# Substitution by substitution: a minibinder for a Campylobacter prophage protein

The target is a prophage protein from Campylobacter hyointestinalis, or possibly one domain of it.

Target sequence: MFVLSQNKVNSFFFDDVISFFDNNDIRNASNIIIQGKSHLTHKIDFIISKSKTQNERLIKLINTPNKDNLKATLFTFNDLEDRVYNTDNIIIFNDNQKIVTDDLLEATKQYNIKSLLWSKKEDFKDYLAA

Starting binder: MEPIITEEEFEEFLREFSKEYEILQIIYASEEEFEKFEKYYLRTFNYPRFRTKDGVVVVIYRKKQ

The predicted pose of the binder on its target:
Amino acid sequence: MFVLSQNKVNSFFFDDVISFFDNNDIRNASNIIIQGKSHLTHKIDFIISKSKTQNERLIKLINTPNKDNLKATLFTFNDLEDRVYNTDNIIIFNDNQKIVTDDLLEATKQYNIKSLLWSKKEDFKDYLAA
Amino acid sequence: MEPIITEEEFEEFLREFSKEYEILQIIYASEEEFEKFEKYYLRTFNYPRFRTKDGVVVVIYRKKQ
């Protein structure tokens, strides 16, 4: 069951995040496909390896912050729950595209997901670089 | 140059492997991204991996109880 045969198309937001990671020496692998417990496959936008100070970080990007996109991402993280490593599940919201409402932020907290706002990327730069 | 596993061969591997091991995740990546991933995440773990026509596949597992 080989899932990488389709052409990859990156969004502008994805490319902006790539540039930010490269410019700040943030190690990562991108476009990793993981089959979940439902047998559905999920694309993880970035994975950052664990270090002495930080868990492995699985990152999904949400370019348009809305309930439907959040729900899809919550399903992805829930479907991948049985990973071997301790893992931080992370959403980076493009809050330059659309304001991230308090109910979206509260929902991520209820599911133990770290929500990061793209407009405040300088605040989380060191967390991702560690 | 390592040989490419077919989808049929990979499915047969999974059937045999799952007799002894619980399969936790199946991870697919292009060769380029897998080299970054292996360097940082998988190089220290002895998980089964195979070249595919589109890249690489890795099977994450644990012993059955």
């Amino acid at each position: 069951m080989f899932v990488l045969s389709q052409n990859k198309v990156n969004s502008f937001f994805f490319d902006d995040v790539i540039s930010f990671f490269d410019n700040n020496d943030i190690r990562n692998a991108s476009n990793i496909i993981i089959q979940g417990k439902s047998h559905l496959t999920h694309k993880i936008d970035f994975i950052i390896s664990k270090s002495k100070t930080q868990n492995e970080r699985l990152i999904k990007l949400i370019n348009t912050p809305n309930k439907d996109n959040l729900k899809a991402t919550l399903f992805t993280f829930n479907d991948l729950e049985d990973r071997v490593y301790n893992t931080d599940n992370i959403i980076i919201f493009n809050d330059n595209q659309k304001i991230v409402t308090d109910d979206l932020l509260e929902a991520t907290k209820q599911y133990n997901i770290k929500s990061l706002l793209w407009s405040k990327k300088e605040d989380f730069k060191d967390y991702l670089a560690a | 140059m390592e040989p490419i596993i077919t989808e049929e061969e990979f499915e047969e591997f999974l059937r045999e492997f799952s007799k002894e091991y619980e399969i936790l995740q199946i991870i697919y990546a292009s060769e380029e991204e897998f080299e970054k991933f292996e360097k940082y995440y998988l190089r220290t773990f002895n998980y089964p991996r195979f070249r595919t026509k589109d890249g690489v596949v890795v099977v994450i597992y644990r012993k059955k109880q």

Every structure and outcome here comes from computational prediction, so real binding may differ.

## Round 1

The binder receives Ile26Phe, Tyr28Arg and Phe37Leu. In its first strand, Ile26 and Tyr28 form backbone hydrogen bonds with target Gln35 and Ile33, and the Tyr28 ring lies against target Phe2 and Leu4. Phe37, in the second helix, touches target Ile47.

According to the prediction, this variant binds worse than the starting design, which remains the reference. No reliable pose emerges. Putting a charge on a hydrophobic patch could be costly, but any of the three changes may be responsible.

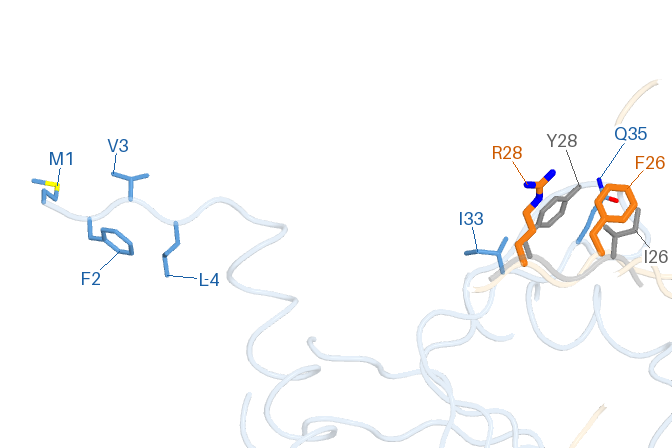
Tyr28Arg and Ile26Phe near target Phe2, Leu4, Ile33 and Gln35, with old side chains gray, new ones orange and target residues blue. These views use one predicted model apiece and draw its polar contacts as dashes; only those that persist from model to model count as bonds in the text.

## Round 2

Next come Thr6Asn, Ser30Pro and Thr52Ile. Thr6, in a loop, grazes target Phe2, while Thr52 in the second strand packs against it. The binder's Ser30, ending the first strand, just reaches target Leu4.

Predicted affinity increases, and this variant becomes the reference. Pro30 rests on target Asn31 and binder Glu11 picks up target Met1, while Asn6 and Ile52 make no lasting contact. Proline may stiffen the strand's end, though its contribution is not isolated.

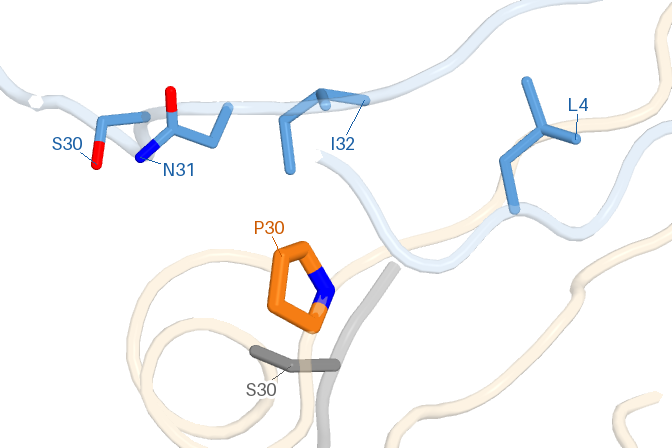
Ser30Pro beside target Leu4, Ser30, Asn31 and Ile32.

## Round 3

Leu24Ile and Ile52Tyr alter two strand positions. Leu24 brushes target Val84, and Ile52 has no consistent partner.

Once they are introduced, the modelled interaction weakens. Ile24 packs against target Val84 and Tyr52 reaches target Leu4, but binder Tyr41 loses target Ser49. New hydrophobic contacts evidently do not guarantee a gain.

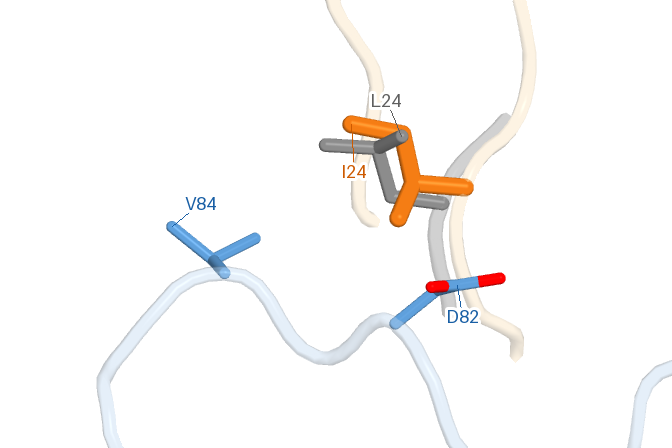
Leu24Ile near target Asp82 and Val84.

## Round 4

This round tries Phe10Arg and Ile26Val. Phe10, in the first helix, lightly touches target Phe2. Ile26 packs against target Phe2 and Gln35 and pairs with the latter's backbone.

The variant is predicted to bind far worse than the reference, and its pose shifts. Val26 keeps the backbone bond but loses the packing, Arg10 finds no partner, and binder Glu11 leaves target Met1. Both substitutions remove hydrophobic surface near target Phe2, a plausible cause.

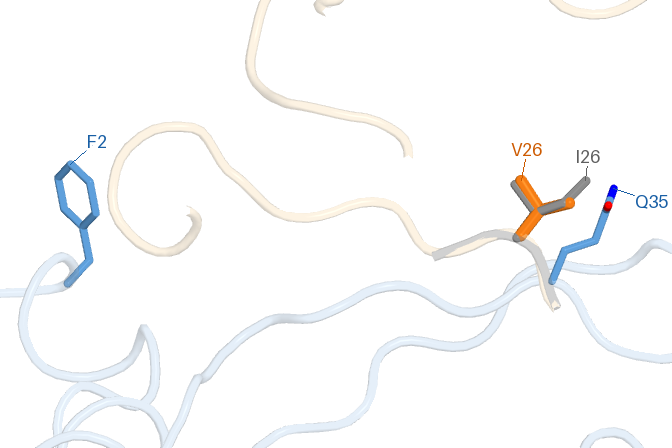
Ile26Val with target Phe2 and Gln35.

## Round 5

Gln25Ser and Ile60Val shorten two strand residues. Gln25 lies against target Arg83, and Ile60, in the third strand, skims target Val84.

Computed affinity decreases. Ser25 only grazes target Ile34 and Arg83, and Val60 falls out of contact. In this setting, shortening both may leave too little against the Arg83 and Val84 patch.

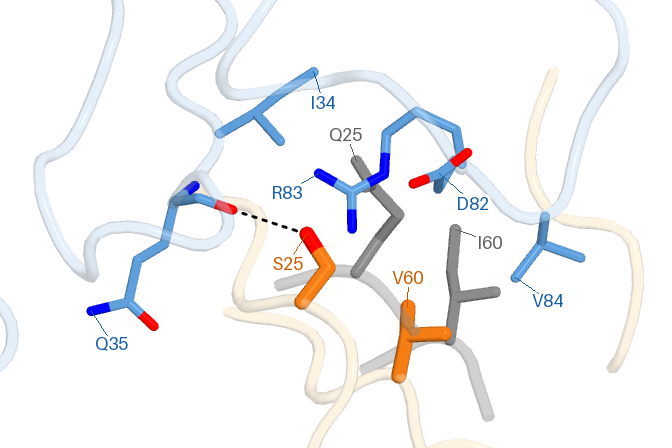
Gln25Ser and Ile60Val near target Ile34, Arg83 and Val84.

## Round 6

The substitutions are Phe10Leu, Glu11Leu and Ile52Glu. In the first helix, Phe10 brushes target Phe2 and Glu11 rests on target Met1. Ile52 has no stable contact.

With these in place, the predicted interaction weakens. None of the new residues holds on to the target. A looser grip on its N-terminus may be the reason, or the charge added to the binder's sheet.

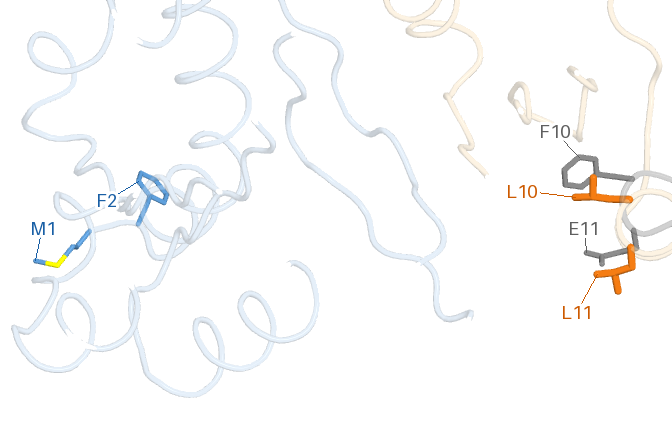
Glu11Leu and Phe10Leu beside target Met1 and Phe2.

## Round 7

Phe10Leu now comes with Gln25Glu and Tyr40Trp. Phe10 grazes target Phe2, and Gln25 touches target Arg83. Tyr40, in the second helix, packs against target Arg27 while its backbone bonds to target Ser49.

The prediction has this variant binding about as well as the reference, which stays. Glu25 forms a salt bridge with target Arg83 and bonds to the backbone of target Val84. Leu10 packs against target Phe2, and Trp40 covers target Arg27 and Asn28. However, position 40 drops its backbone bond and binder Tyr41 loses target Glu56, so gains and losses may cancel.

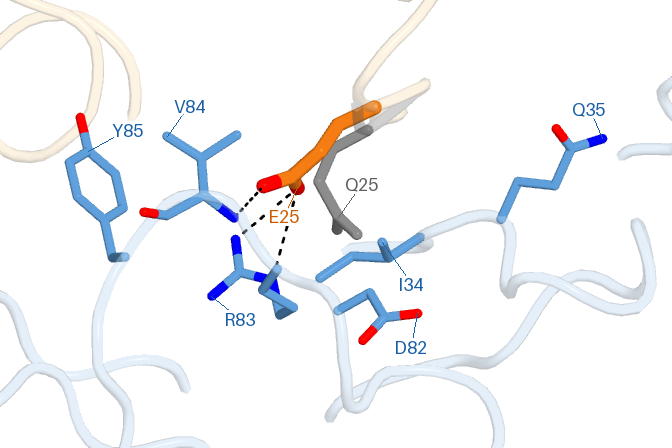
Gln25Glu among target Ile34, Arg83, Val84 and Tyr85.

## Round 8

Gln25Ser and Tyr40Trp are combined with Phe37Leu. Gln25 contacts target Arg83, Tyr40 contacts target Arg27 and Ser49, and Phe37 sits on target Ala29 and Ile32.

Expected affinity falls. Trp40 spreads across target Arg27, Asn28, Ala29 and Ser49, but Ser25 and Leu37 only brush their neighbors. Leucine may be too small to replace the ring at 37, which would also fit round 1.

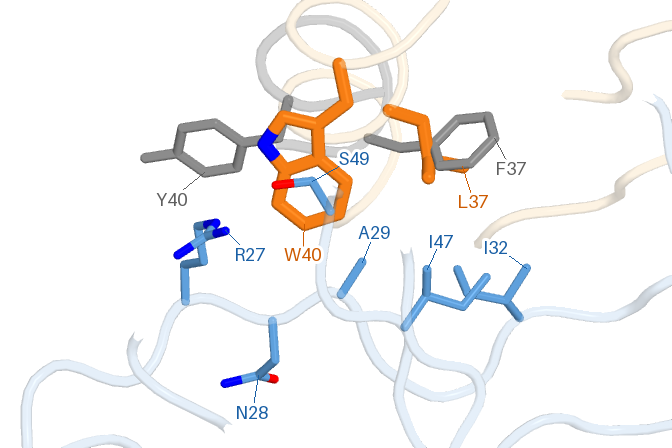
Tyr40Trp and Phe37Leu near target Arg27, Asn28, Ala29 and Ile32, with the old binder laid onto the new pose.

## Round 9

Phe10Leu, Glu11Asp and Leu24Ala all shrink side chains. Phe10 and Leu24 lightly touch target Phe2 and Val84 respectively, and Glu11 lies against target Met1.

After these changes, the modelled interaction weakens. Leu10 packs against target Phe2, Asp11 keeps target Met1, and Ala24 still grazes target Val84. The contacts do not explain the decline.

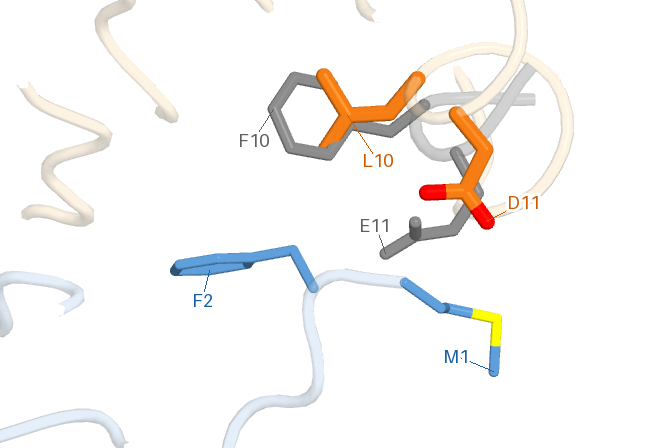
Glu11Asp and Phe10Leu with target Met1 and Phe2.

## Round 10

Tyr47Trp and Val57Tyr enlarge residues in the binder's sheet. Tyr47 has no regular target contact, while Val57 in the third strand touches target Phe2.

According to the prediction, the variant binds worse than the reference. Neither new ring engages the target. Tyrosine may fit poorly where the compact valine met target Phe2.

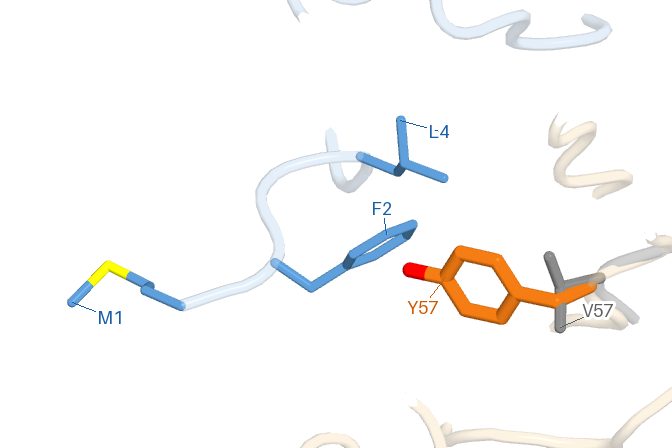
Val57Tyr near target Met1, Phe2 and Leu4.

## Round 11

Tyr40Trp is paired with Phe50Leu. Tyr40 touches target Arg27 and bonds through its backbone to target Ser49. Phe50, in the second strand, makes no lasting contact.

Predicted affinity rises, giving a new reference. Trp40 stays on target Arg27, and Leu50 remains out of contact. Binder Glu7 gains hydrogen bonds to the backbone of target Met1 and Phe2, and Pro30 meets target Leu4, although Glu11 and Tyr41 lose contacts. Given tryptophan's mixed showing, the benefit may come from a subtle reseating of the binder.

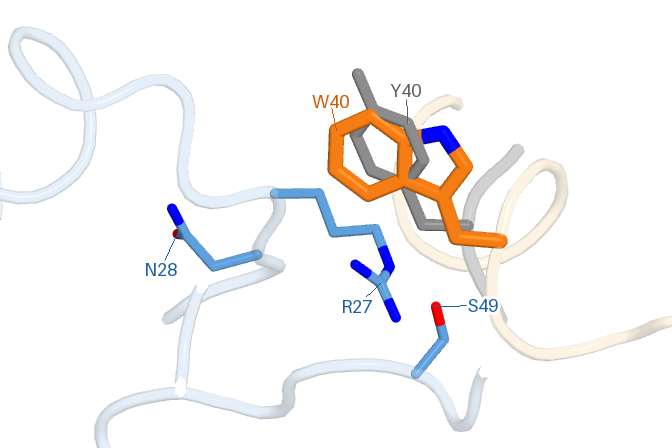
Tyr40Trp beside target Arg27, Asn28 and Ser49.

## Round 12

This round brings Glu7Arg, Ile26Pro and Phe37Met. Glu7, in the first helix, bonds to the backbone of target Met1 and Phe2. Ile26 pairs with target Gln35, and Phe37 rests on target Ala29 and Ile32.

Once they are introduced, the predicted interaction weakens sharply and the pose moves. Pro26 and Met37 keep their partners, but Arg7 disengages, and binder Phe10 and Tyr28 both lose target Phe2. Arginine cannot accept hydrogen bonds as glutamate does, and proline may strain the strand.

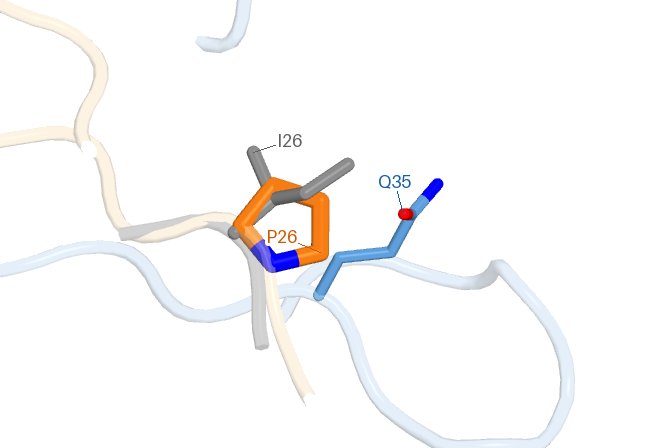
Ile26Pro opposite target Gln35.

## Round 13

Phe10Leu is tried with Ala29Pro and Glu31Lys. Phe10 now packs against target Phe2. Ala29, in the first strand, skims target Leu4 and Ile32, and Glu31 in the second helix has no steady partner.

The variant is predicted to bind much worse than the reference, in a shifted pose. Leu10 and Lys31 make no lasting contact, Pro29 just reaches target Ile32, and binder Glu7 loses its bonds to the target's N-terminus. Proline, which lacks a backbone NH, may distort the pairing strand.

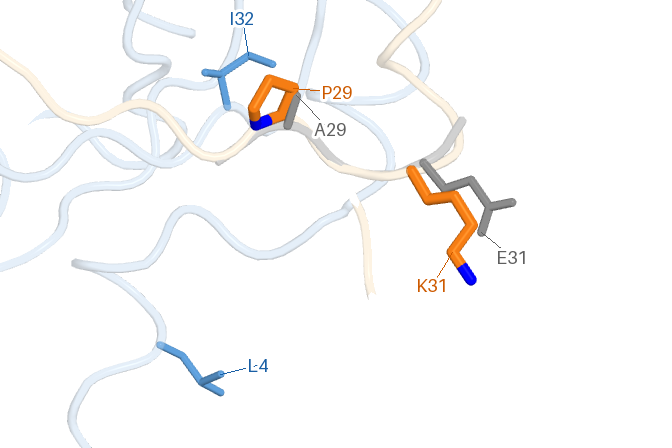
Ala29Pro and Glu31Lys near target Leu4 and Ile32.

## Round 14

Next are Ile5Met, Ala29Leu and Glu32Val. Ile5, in a loop, brushes target Phe2, and Ala29 brushes target Leu4 and Ile32. Glu32, in the second helix, is out of contact.

Computed affinity drops steeply, and no trustworthy pose is found. Together with round 13, this suggests that position 29 has little room, though neither round changes it alone.

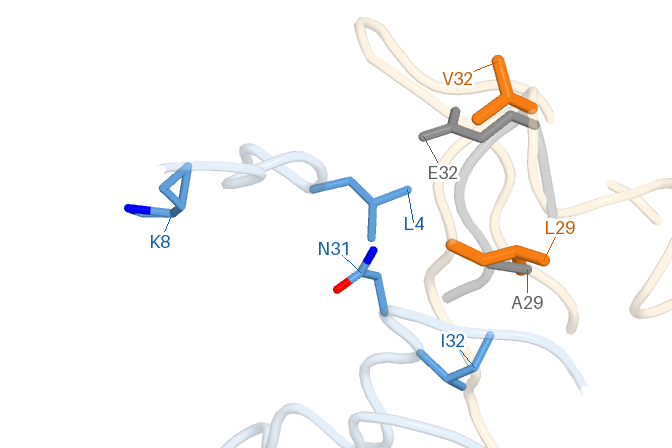
Ala29Leu and Glu32Val near target Leu4, Asn31 and Ile32.

## Round 15

Gln25Ser returns with two loop substitutions, Thr44Asp and Lys53Pro. Gln25 currently touches target Ile34, Thr44 has no stable partner, and Lys53 grazes target Leu4 and Ser5.

The modelled interaction strengthens, and this variant becomes the reference. Ser25 hydrogen-bonds to target Arg83, Pro53 packs against target Phe2, and Asp44 makes no steady contact. Binder Phe37 also reaches target Ile47. Since Ser25 appeared in two weaker variants, its value probably depends on context, and proline's hydrophobic ring may supply the gain.

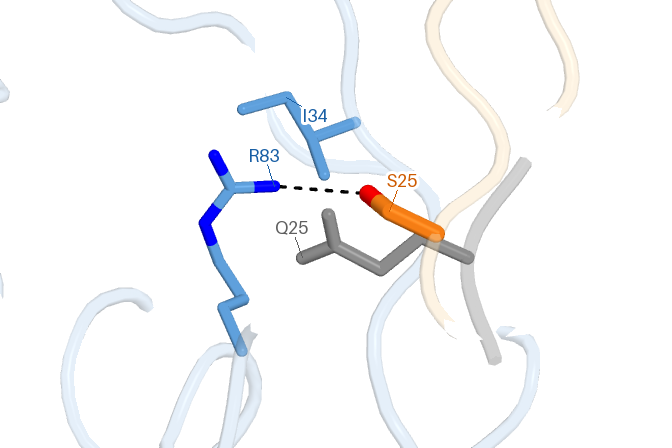
Gln25Ser with target Ile34 and Arg83.

## Round 16

The pair here is Glu33Leu and Tyr47Met. Glu33, in the second helix, hydrogen-bonds to both the side chain and backbone of target Ser30. Tyr47 does not engage the target.

According to the prediction, binding is far worse than for the reference. Leu33 merely brushes target Ser30 and Asn31, Met47 stays out of contact, and binder Phe37 loses target Ile47. Leucine's side chain cannot form hydrogen bonds, making it the likelier cause.

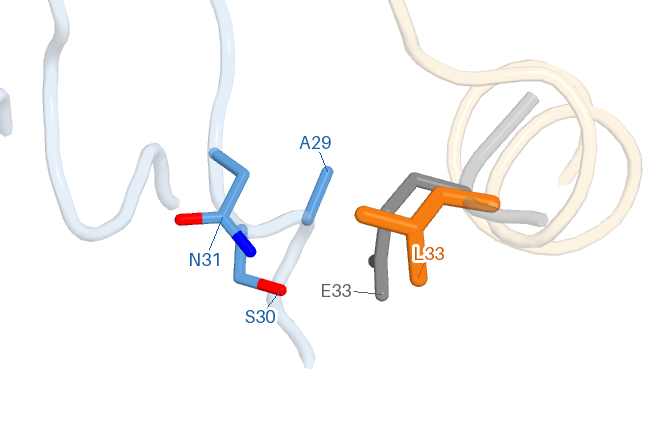
Glu33Leu beside target Ala29, Ser30 and Asn31.

## Round 17

Pro48Ala and Ile60Val both lie in the binder's sheet. Pro48 has no lasting target contact, and Ile60 skims target Val84.

Expected affinity increases, and the variant takes over as the reference. Neither new residue holds a contact. Binder Lys36 and Tyr41 gain bonds to the backbone of target Asn28 and Ala29 respectively, while Ser25 and Phe37 lose contacts. Removing a proline from a strand may relax the sheet, an indirect effect that the contacts cannot confirm.

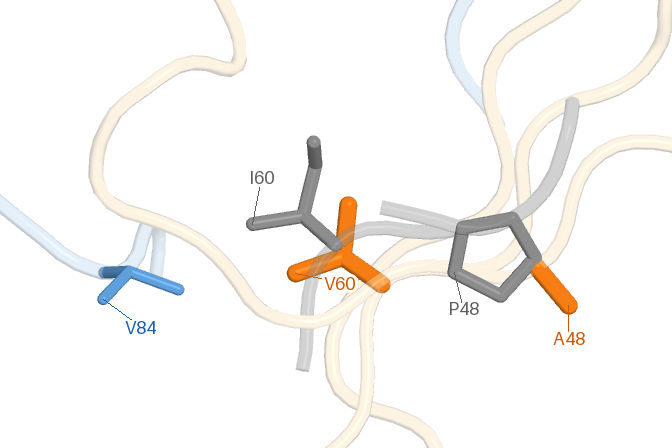
Ile60Val and Pro48Ala, shown with target Val84.

## Round 18

The substitutions are Tyr41Phe, Asp44Ser and Phe45Arg. Tyr41, in the second helix, bonds to the backbone of target Ala29, Ile47 and Ser49 and packs against them and Ile48. In the following loop, Asp44 now forms a salt bridge with target Lys50, and Phe45 touches target Val84 and Tyr85.

With these introduced, the predicted interaction strengthens, setting a new reference. Phe41 lies against target Ile47, Ile48, Ser49 and Glu56, and binder Ser25 bonds to the backbone of target Arg83. Ser44 and Arg45 let go of the target. Phenylalanine may avoid the cost of burying a hydroxyl, but with so many contacts surrendered, the cause is uncertain.

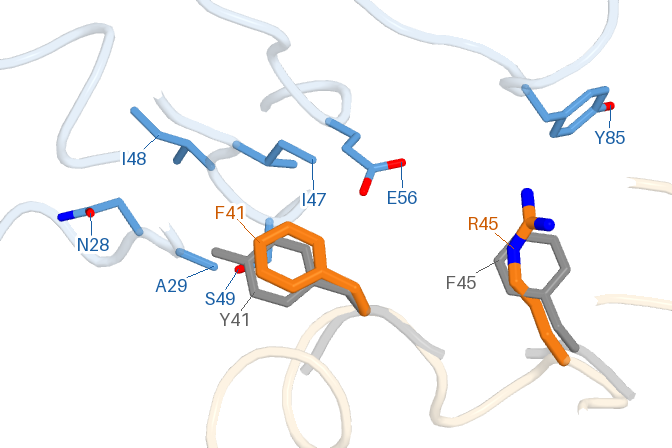
Tyr41Phe and Phe45Arg near target Ile47, Ile48, Ser49, Glu56 and Tyr85.

## Round 19

Ser25Asp comes with Asp54Met. Ser25 bonds to the backbone of target Arg83, and Asp54, in a loop, lightly touches target Leu4, Ser5 and Lys8.

The variant is predicted to bind worse than the reference. Asp25 forms a salt bridge with target Arg83, and Met54 packs against target Leu4 and Ser5. Meanwhile, binder Tyr28 and Pro30 both lose target Leu4, so methionine may be displacing more useful contacts.

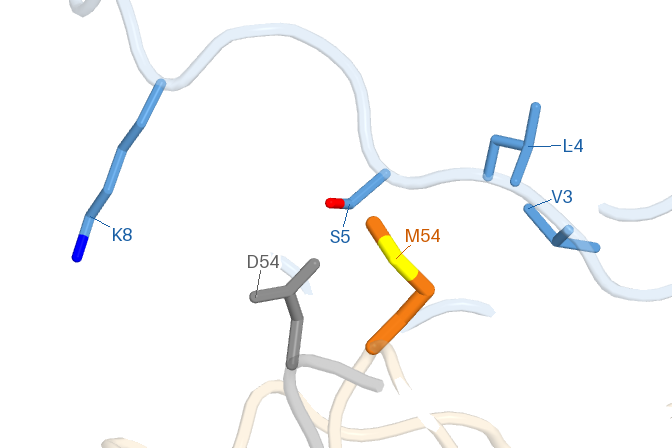
Asp54Met near target Val3, Leu4, Ser5 and Lys8.

## The best design

The round 18 variant is the best overall, carrying the changes from rounds 2, 11, 15, 17 and 18. It is predicted to bind far better than the starting design, with a confidently modelled interface.

Final binder: MEPIINEEEFEEFLREFSKEYEILSIIYAPEEEFEKFEKWFLRSRNYARLRIPDGVVVVVYRKKQ

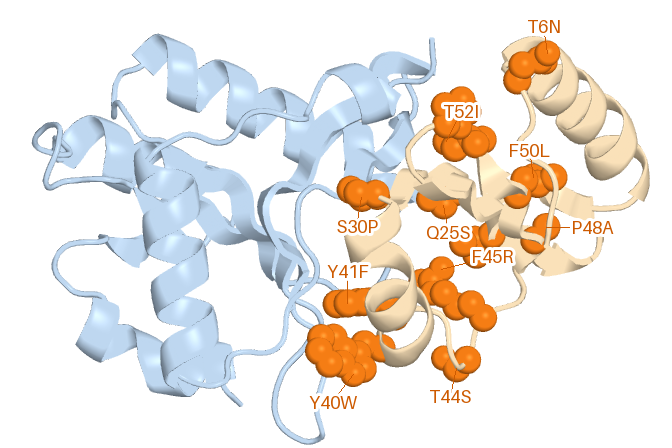
The final complex, with the target pale blue, the binder pale orange and side chains that differ from the start as orange spheres.

## What this target wants

The predictions favor a binder strand that pairs with target Ile33 and Gln35, with Ile26, Ile27 and Tyr28 providing hydrophobic packing and a small alanine at 29. The target's Phe2 and Leu4 are best covered by nonpolar side chains, here the binder's Phe10, Tyr28, Pro30, Ile52 and Pro53.

Along the binder's second helix, the models favor aromatics at 37, 40 and 41, facing target Ile32, Arg27 and Ile47 respectively. Polar anchors complete the interface: Glu7 on the target's N-terminal backbone, Glu33 on target Ser30, and Lys36 on the backbone of target Asn28. Serine suffices at 25, where variants with a salt bridge to target Arg83 bring no net gain.

The predictions argue against replacing Ile26 or Ala29, removing the carboxylates at 7 and 33, or giving up the rings at 10, 28 and 37. Because every substitution is tested alongside others, these preferences remain inferences.